The starting design is a nanobody directed at a negative regulator of transcription from Vibrio. The target sequence may represent one domain of that protein, and both chains are numbered sequentially, without an antibody numbering scheme.

Target: MTQEITNVDANVRRDWTKREIMNALEDVGTSVRAISIANGKAPGTYYMVWNNTYRKAQEAIANALELSPEEIWPSRYQPKKGRCDVPNS

Starting nanobody: QVQLVESGGGSVQAGGSLRLSCAASGSSISLYLVGWYRQAPGKQRELVAAITRRGGTNYADFVKGRFTISRDNAKNTVYLQMNSLKPEDTAVYYCKAVRIVVTGGLRRYKYWGQGTQVTVSS

In silico complex, binder last:
Amino acid sequence: MTQEITNVDANVRRDWTKREIMNALEDVGTSVRAISIANGKAPGTYYMVWNNTYRKAQEAIANALELSPEEIWPSRYQPKKGRCDVPNS
Amino acid sequence: QVQLVESGGGSVQAGGSLRLSCAASGSSISLYLVGWYRQAPGKQRELVAAITRRGGTNYADFVKGRFTISRDNAKNTVYLQMNSLKPEDTAVYYCKAVRIVVTGGLRRYKYWGQGTQVTVSS
């Protein structure tokens, strides 16, 4: 039975929005399209990152910004929620 | 917060070389991802080359190995070595510095230099 009572910090980090990611990439002179091509894929292949966990695309995008992918998509790098209590799950 | 001054532009014959410098003041260039952009008359500004804080580089397709971006953090300067210049490289060249900060929320800081003219004659 799930029985963990954890006092969850309300200041939870969130995933960056698509617009935030695209704007940051543009500021450093690249794009998801360019990154996809640079990694040997068709121009639109890495666009799947918007709607799906796609580890290679996430890593390539984060590398272009010199961040870790966990900083951009924290929700995609959390351990699978198991038997810990979470108010909204 | 950072000021950027480009230099090293000028006129050169096709096949020649120029070295552009982007000198930073007011802050350390080591904090920034830096890019060179160019704008020819009647054209949109376009990326030429970019260099990350850790030294990773990215080049536009038209560069085709002719240009090299580098950084010298001790001199607070980023360079663009341009070799085998062609008349179509004629443009105003700008450097841009970008800093992305994730502590306390996402903030993006970007600064442009004033540009330096490069003219390549046939």
């Amino acid at each position: 039975m799930t029985q963990e009572i954890t006092n969850v910090d309300a200041n939870v980090r969130r995933d960056w929005t698509k617009r935030e990611i695209m704007n940051a990439l543009e500021d450093v002179g690249t794009s998801v399209r360019a990154i996809s091509i640079a990694n040997g894929k068709a121009p639109g292949t890495y666009y799947m990152v918007w709607n799906n966990t796609y580890r290679k695309a996430q890593e390539a995008i984060a590398n272009a910004l010199e961040l870790s992918p966990e900083e951009i998509w924290p929700s995609r790098y959390q351990p699978k929620k198991g038997r810990c209590d979470v108010p909204n799950s | 917060q950072v000021q950027l001054v480009e230099s090293g532009g000028g006129s050169v014959q096709a096949g020649g070389s120029l070295r552009l410098s982007c000198a930073a003041s007011g802050s350390s260039i080591s904090l920034y991802l830096v890019g060179w952009y160019r704008q020819a008359p009647g054209k949109q500004r376009e990326l030429v080359a970019a260099i990350t804080r850790r030294g990773g580089t990215n080049y536009a397709d038209f560069v085709k190995g002719r240009f090299t971006i580098s950084r010298d953090n001790a001199k607070n300067t980023v360079y663009l070595q341009m070799n085998s210049l062609k008349p179509e490289d004629t443009a105003v060249y700008y450097c841009k510095a970008v800093r992305i900060v994730v502590t306390g929320g996402l903030r993006r800081y970007k600064y442009w230099g004033q540009g330096t003219q490069v003219t390549v004659s046939s």

All structures and binding outcomes described here come from computation, not experiment. The nanobody sits across two acidic target residues: T52, R53 and R54 of its CDR2 loop gather around E66, while K96, R108 and K110 of its CDR3 form salt bridges with the helical D27. Binder L33 and V98 rest against target V28, binder I100 and L106 cover target W16, and binder V102 meets target L67.

The first variant, T52K/I100P, is predicted to bind far worse than the starting design. In the parent, meaning the best design so far, T52 hydrogen-bonds to target E66 and I100 lies against target W16. The variant has no reliable pose. Lysine may be too long for the threonine's place despite its complementary charge, and proline may distort CDR3, but their effects cannot be separated.

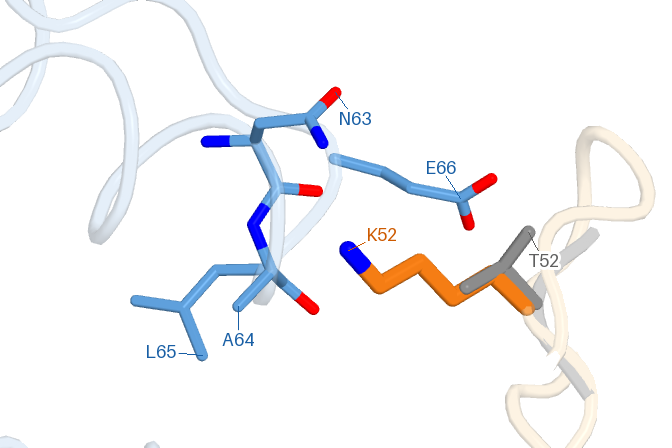
T52K is laid onto the parent's pose near target N63, A64, L65 and E66, with the old side chain gray, the new one orange and target residues blue. Dashes in these pictures mark polar contacts in a single prediction; some don't hold up in repeat predictions, and the text doesn't count them.

R53V/V98I is predicted to diminish binding sharply. Valine cannot form the salt bridge that binder R53 makes with target E66, and isoleucine adds bulk where binder V98 meets target D27 and V28. Either could matter, but the modelled complex is too uncertain to show which.

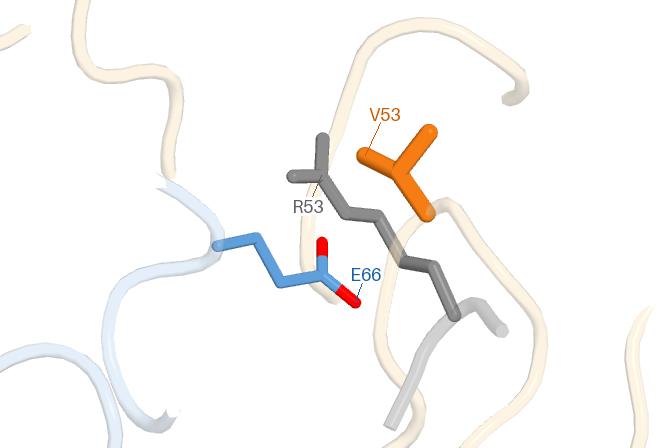
Binder R53V is shown beside target E66.

With I100Q/R108L, both in CDR3, predicted binding is much worse. A polar amide replaces the hydrocarbon against target W16, and a hydrocarbon replaces the arginine that touches target A24 and pairs with D27. Both plausibly mismatch their surroundings, although no dependable pose confirms this.

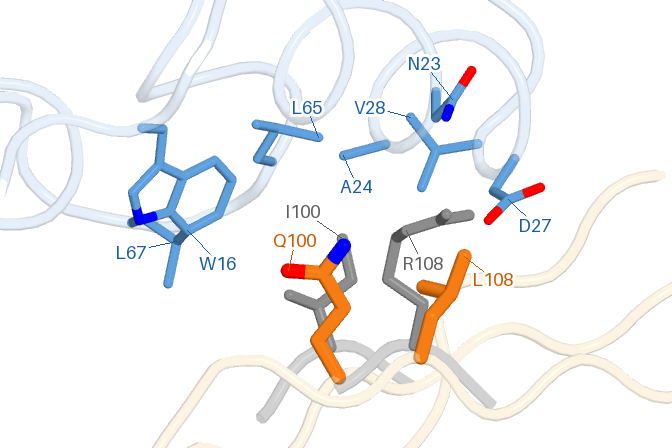
R108L and I100Q are laid onto the parent's pose, among target residues including W16, A24 and D27.

The variant R53S/V98I is predicted to bind far worse. Serine keeps binder position 53 polar but lacks the charge and reach that arginine offers target E66. The variant cannot be placed with confidence, and because V98I is again present, the loss cannot be assigned to position 53.

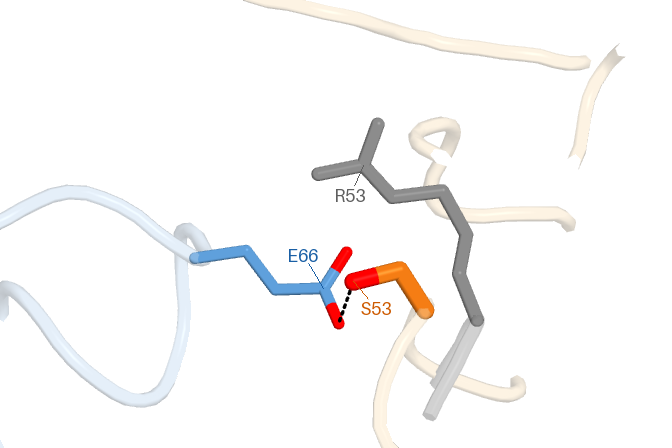
Binder R53S appears next to target E66.

Combining R53H/L106Y is predicted to diminish binding. Histidine, mostly neutral, is an unlikely substitute in the salt bridge to target E66, and tyrosine brings a large ring where binder L106 lies against target W16 and E20. The new contacts are unresolved.

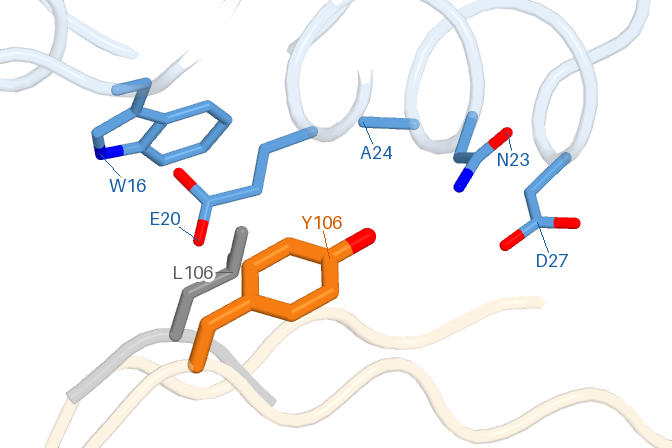
L106Y is laid onto the parent's pose beside target W16, E20, N23, A24 and D27.

For R53K/N58G, the prediction is much worse binding. Lysine retains the charge facing target E66 but not arginine's hydrogen-bonding geometry. Binder N58 only grazes target G29 and T30, though glycine there could loosen CDR2. Without a trustworthy pose, both explanations remain conjecture.

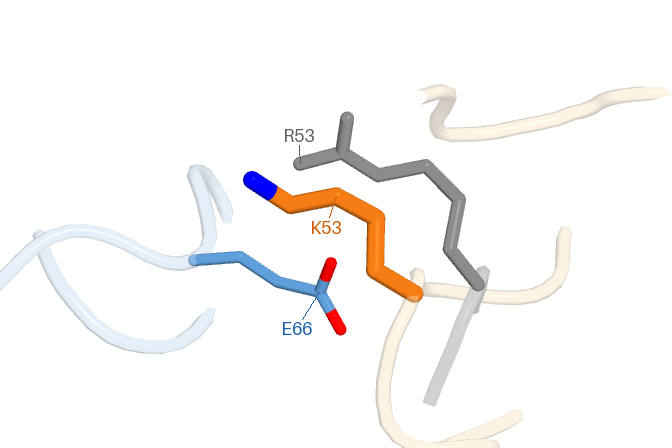
Binder R53K is drawn with target E66.

V98Y/R108K is predicted to diminish binding greatly. Tyrosine may crowd the space that valine occupies against target D27 and V28, while lysine may reach D27 less well than arginine. No convincing pose emerges, and the starting design remains the parent.

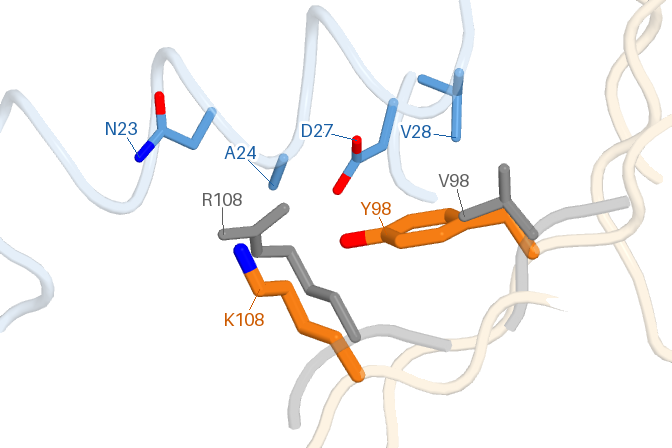
R108K and V98Y are shown with target N23, A24, D27 and V28.

The single CDR1 replacement L33I is predicted to boost binding greatly. Leucine rests only on target V28, whereas isoleucine also reaches L65 and E66. The nanobody shifts, bringing its I100 against target L65 as well. Since the two side chains are isomers, the gain presumably comes from shape: branching closer to the backbone appears to fit this surface better. The L33I variant becomes the parent.

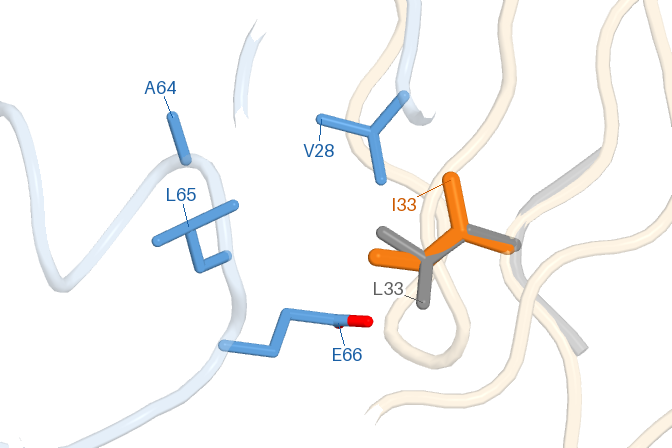
Binder L33I is shown among target V28, A64, L65 and E66.

On this parent, V98M/L106F is predicted to bind worse. F106 touches target W16 and E20 just as leucine does, but M98 keeps only target D27 and gives up V28. In the altered pose, binder A50, T52 and N58 gain contact with V28, while binder I33 and I100 leave target L65 and binder K96 loses its hydrogen bond to the D27 backbone. New contacts evidently need not add up to a better design.

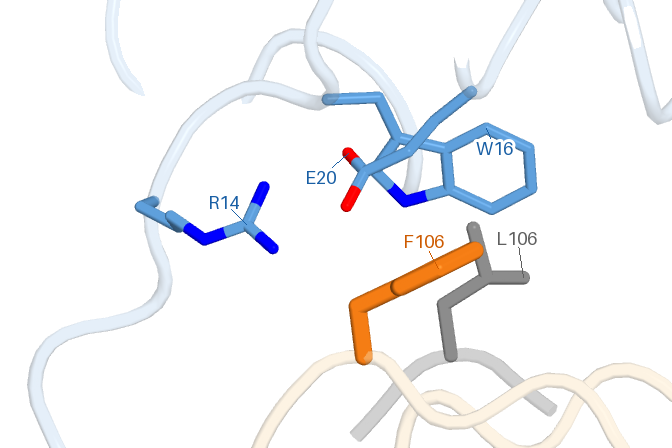
Binder L106F appears with target R14, W16 and E20.

R54N/V102T is predicted to boost binding. In CDR2, N54 preserves the hydrogen bond from its backbone to target E66 and also settles against that residue. In CDR3, V102 touches target W16 and L67; the similarly shaped threonine keeps L67 and adds a hydrogen bond to target E71. A hydroxyl plausibly suits this border between nonpolar and acidic surface, though neither replacement is tested alone. The pose also moves: among other changes, binder A50 and T52 meet target V28, and binder I33 exchanges target L65 for D27. Both replacements are carried forward.

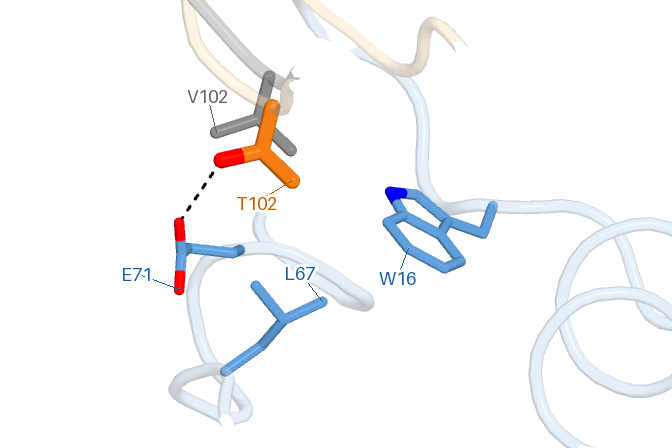
V102T is shown near target W16, L67 and E71, with the old binder laid onto the new pose.

R53L leaves predicted binding about the same. Leucine gives up the salt bridge to target E66 and the hydrogen bond to that residue's backbone, but the bond from its own backbone survives. Binder N54 gains a hydrogen bond to E66, perhaps in compensation, while binder T102 leaves target L67. The arginine thus seems dispensable in this parent, which cautions against blaming the earlier paired losses on position 53 alone. The parent keeps R53.

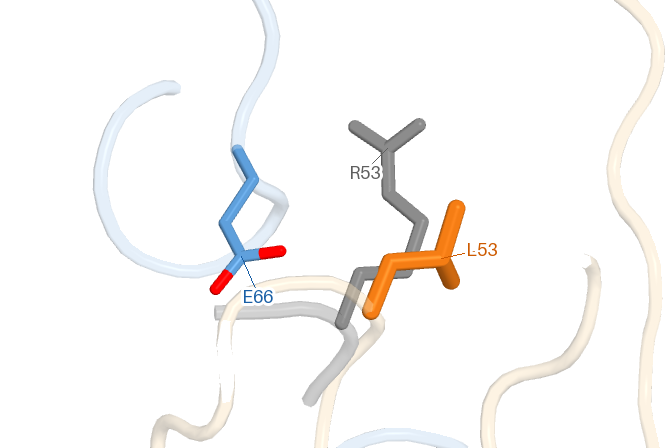
Binder R53L is shown facing target E66.

With V98A, the nanobody is predicted to bind worse. Alanine still touches target D27, and the only contact lost is between binder T102 and target L67. That loss also accompanies the neutral R53L, so the contacts explain little. The smaller side chain may simply fill its space less well.

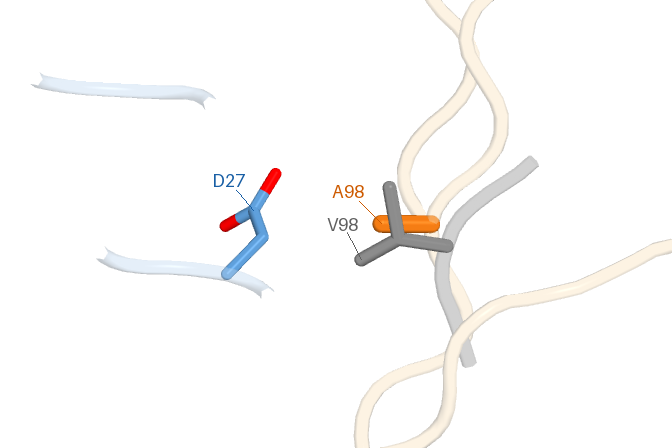
Binder V98A is drawn beside target D27.

I33P/T52R is predicted to diminish binding severely. P33 retains target V28 but loses D27. R52 lies against target A64, abandoning threonine's contact with V28 and its hydrogen bond to E66. As the nanobody moves, its A50 and N58 slip from target V28 to G29. Like the earlier lysine, a long basic residue may fit position 52 poorly, but each arrives with a proline elsewhere that could be responsible.

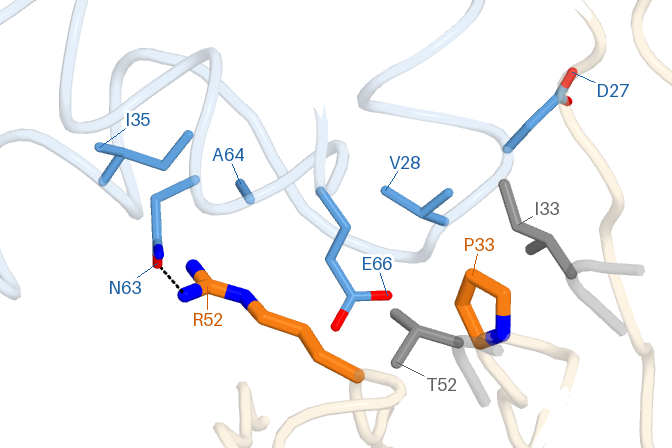
T52R and I33P appear among target residues including D27, V28, A64 and E66.

The variant I33L/G104M is predicted to bind far worse. Binder position 104, in CDR3, makes no lasting target contact as either glycine or methionine. L33 keeps target V28 but loses D27, and in the shifted pose binder A50, T52 and N58 lose their hold on V28. Given the earlier result for L33I alone, the reversal is the likelier cause, although methionine could also alter the loop.

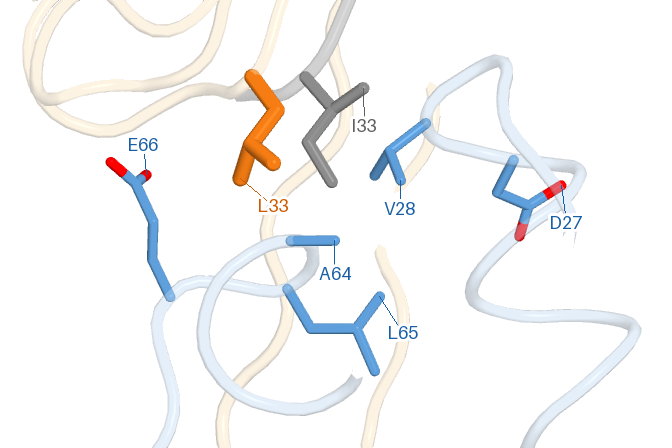
Binder I33L is shown with target D27, V28, A64, L65 and E66.

I33V alone is predicted to diminish binding steeply. Valine branches like isoleucine but is one carbon smaller, and it touches target V28 without reaching D27. Binder A50, T52 and N58 again lose their contacts with V28, and added CDR2 contacts with target E66 do not make up for the change. Position 33 apparently needs both the length and the branching of isoleucine.

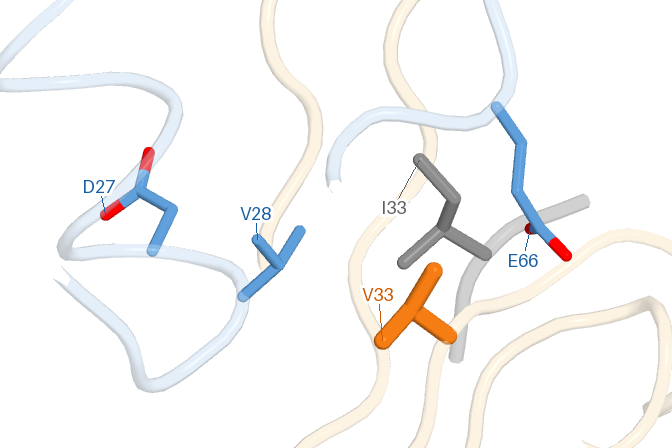
Binder I33V is drawn near target D27, V28 and E66.

The adjacent CDR3 replacements G105K/L106P are predicted to boost binding. G105 has no persistent partner, and lysine only brushes target A10, V12, R13 and R14. Proline keeps leucine's contact with target W16 and exchanges E20 for R14. Proline rings often sit well against tryptophan and can stiffen a loop, as can the removal of a glycine. Either replacement may therefore contribute, and both pass into the parent.

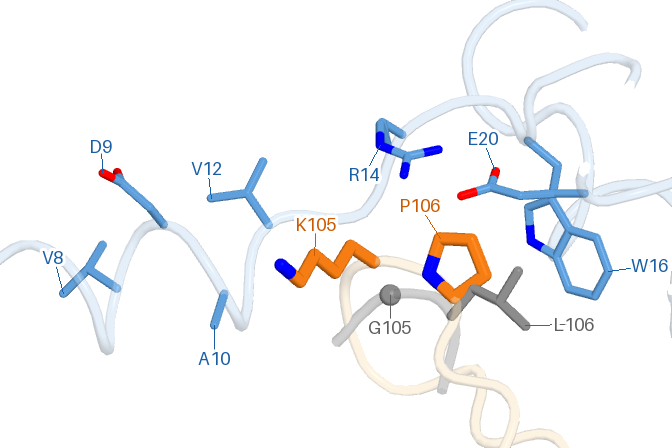
L106P and G105K are shown with target residues including A10, V12, R14, W16 and E20.

R108N is predicted to make binding worse. In the parent, R108 lies against target N23 and forms a salt bridge with D27; the short, neutral asparagine merely skims target W16, A24 and D27. Binder K110 picks up a salt bridge to D27, but binder I33 loses its contact there. A neighbouring charge seems unable to substitute fully for arginine at this position.

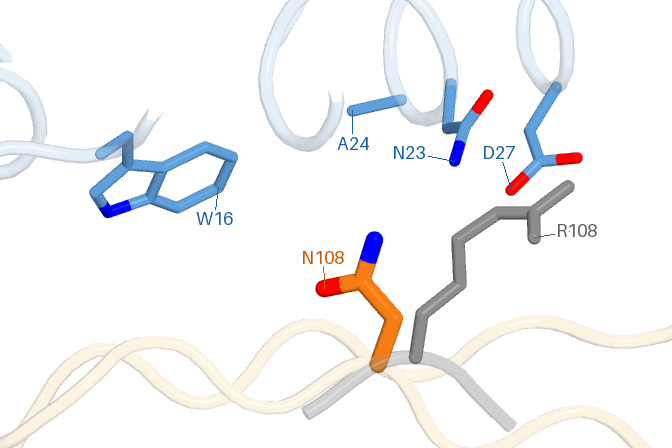
Binder R108N appears beside target W16, N23, A24 and D27.

The best design overall carries L33I/R54N/V102T/G105K/L106P. It is predicted to bind far better than the starting nanobody, and its interface is modelled with confidence.

Final nanobody: QVQLVESGGGSVQAGGSLRLSCAASGSSISLYIVGWYRQAPGKQRELVAAITRNGGTNYADFVKGRFTISRDNAKNTVYLQMNSLKPEDTAVYYCKAVRIVTTGKPRRYKYWGQGTQVTVSS

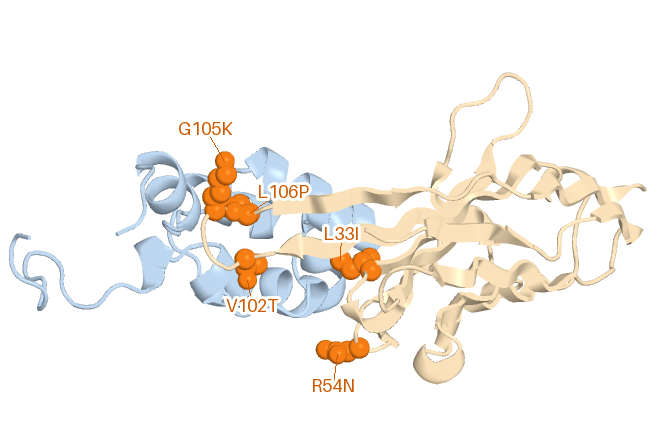
The whole final complex is shown with the target pale blue, the binder pale orange and the side chains that differ from the start as orange spheres.

Against this target, the predictions favor a close fit over D27 and V28, flanked by hydrogen bonds to E66 and nonpolar cover for W16. The clearest preference is for isoleucine at binder position 33, supported by valine at 98 and by K96 and R108 as charged partners for target D27. At target E66, the favored arrangement uses binder T52 and the backbone of positions 53 and 54, with a salt bridge apparently optional. Binder I100 and P106 cover target W16, and binder T102 offers a hydroxyl to target E71, although the evidence for these three, as for T52, N54 and K105, comes from paired replacements.

The predictions argue against leucine or valine at binder position 33, alanine at 98 and a short, neutral residue at 108. More tentatively, they disfavor larger side chains at 98, long basic ones at 52, proline at 33, and proline or glutamine at 100.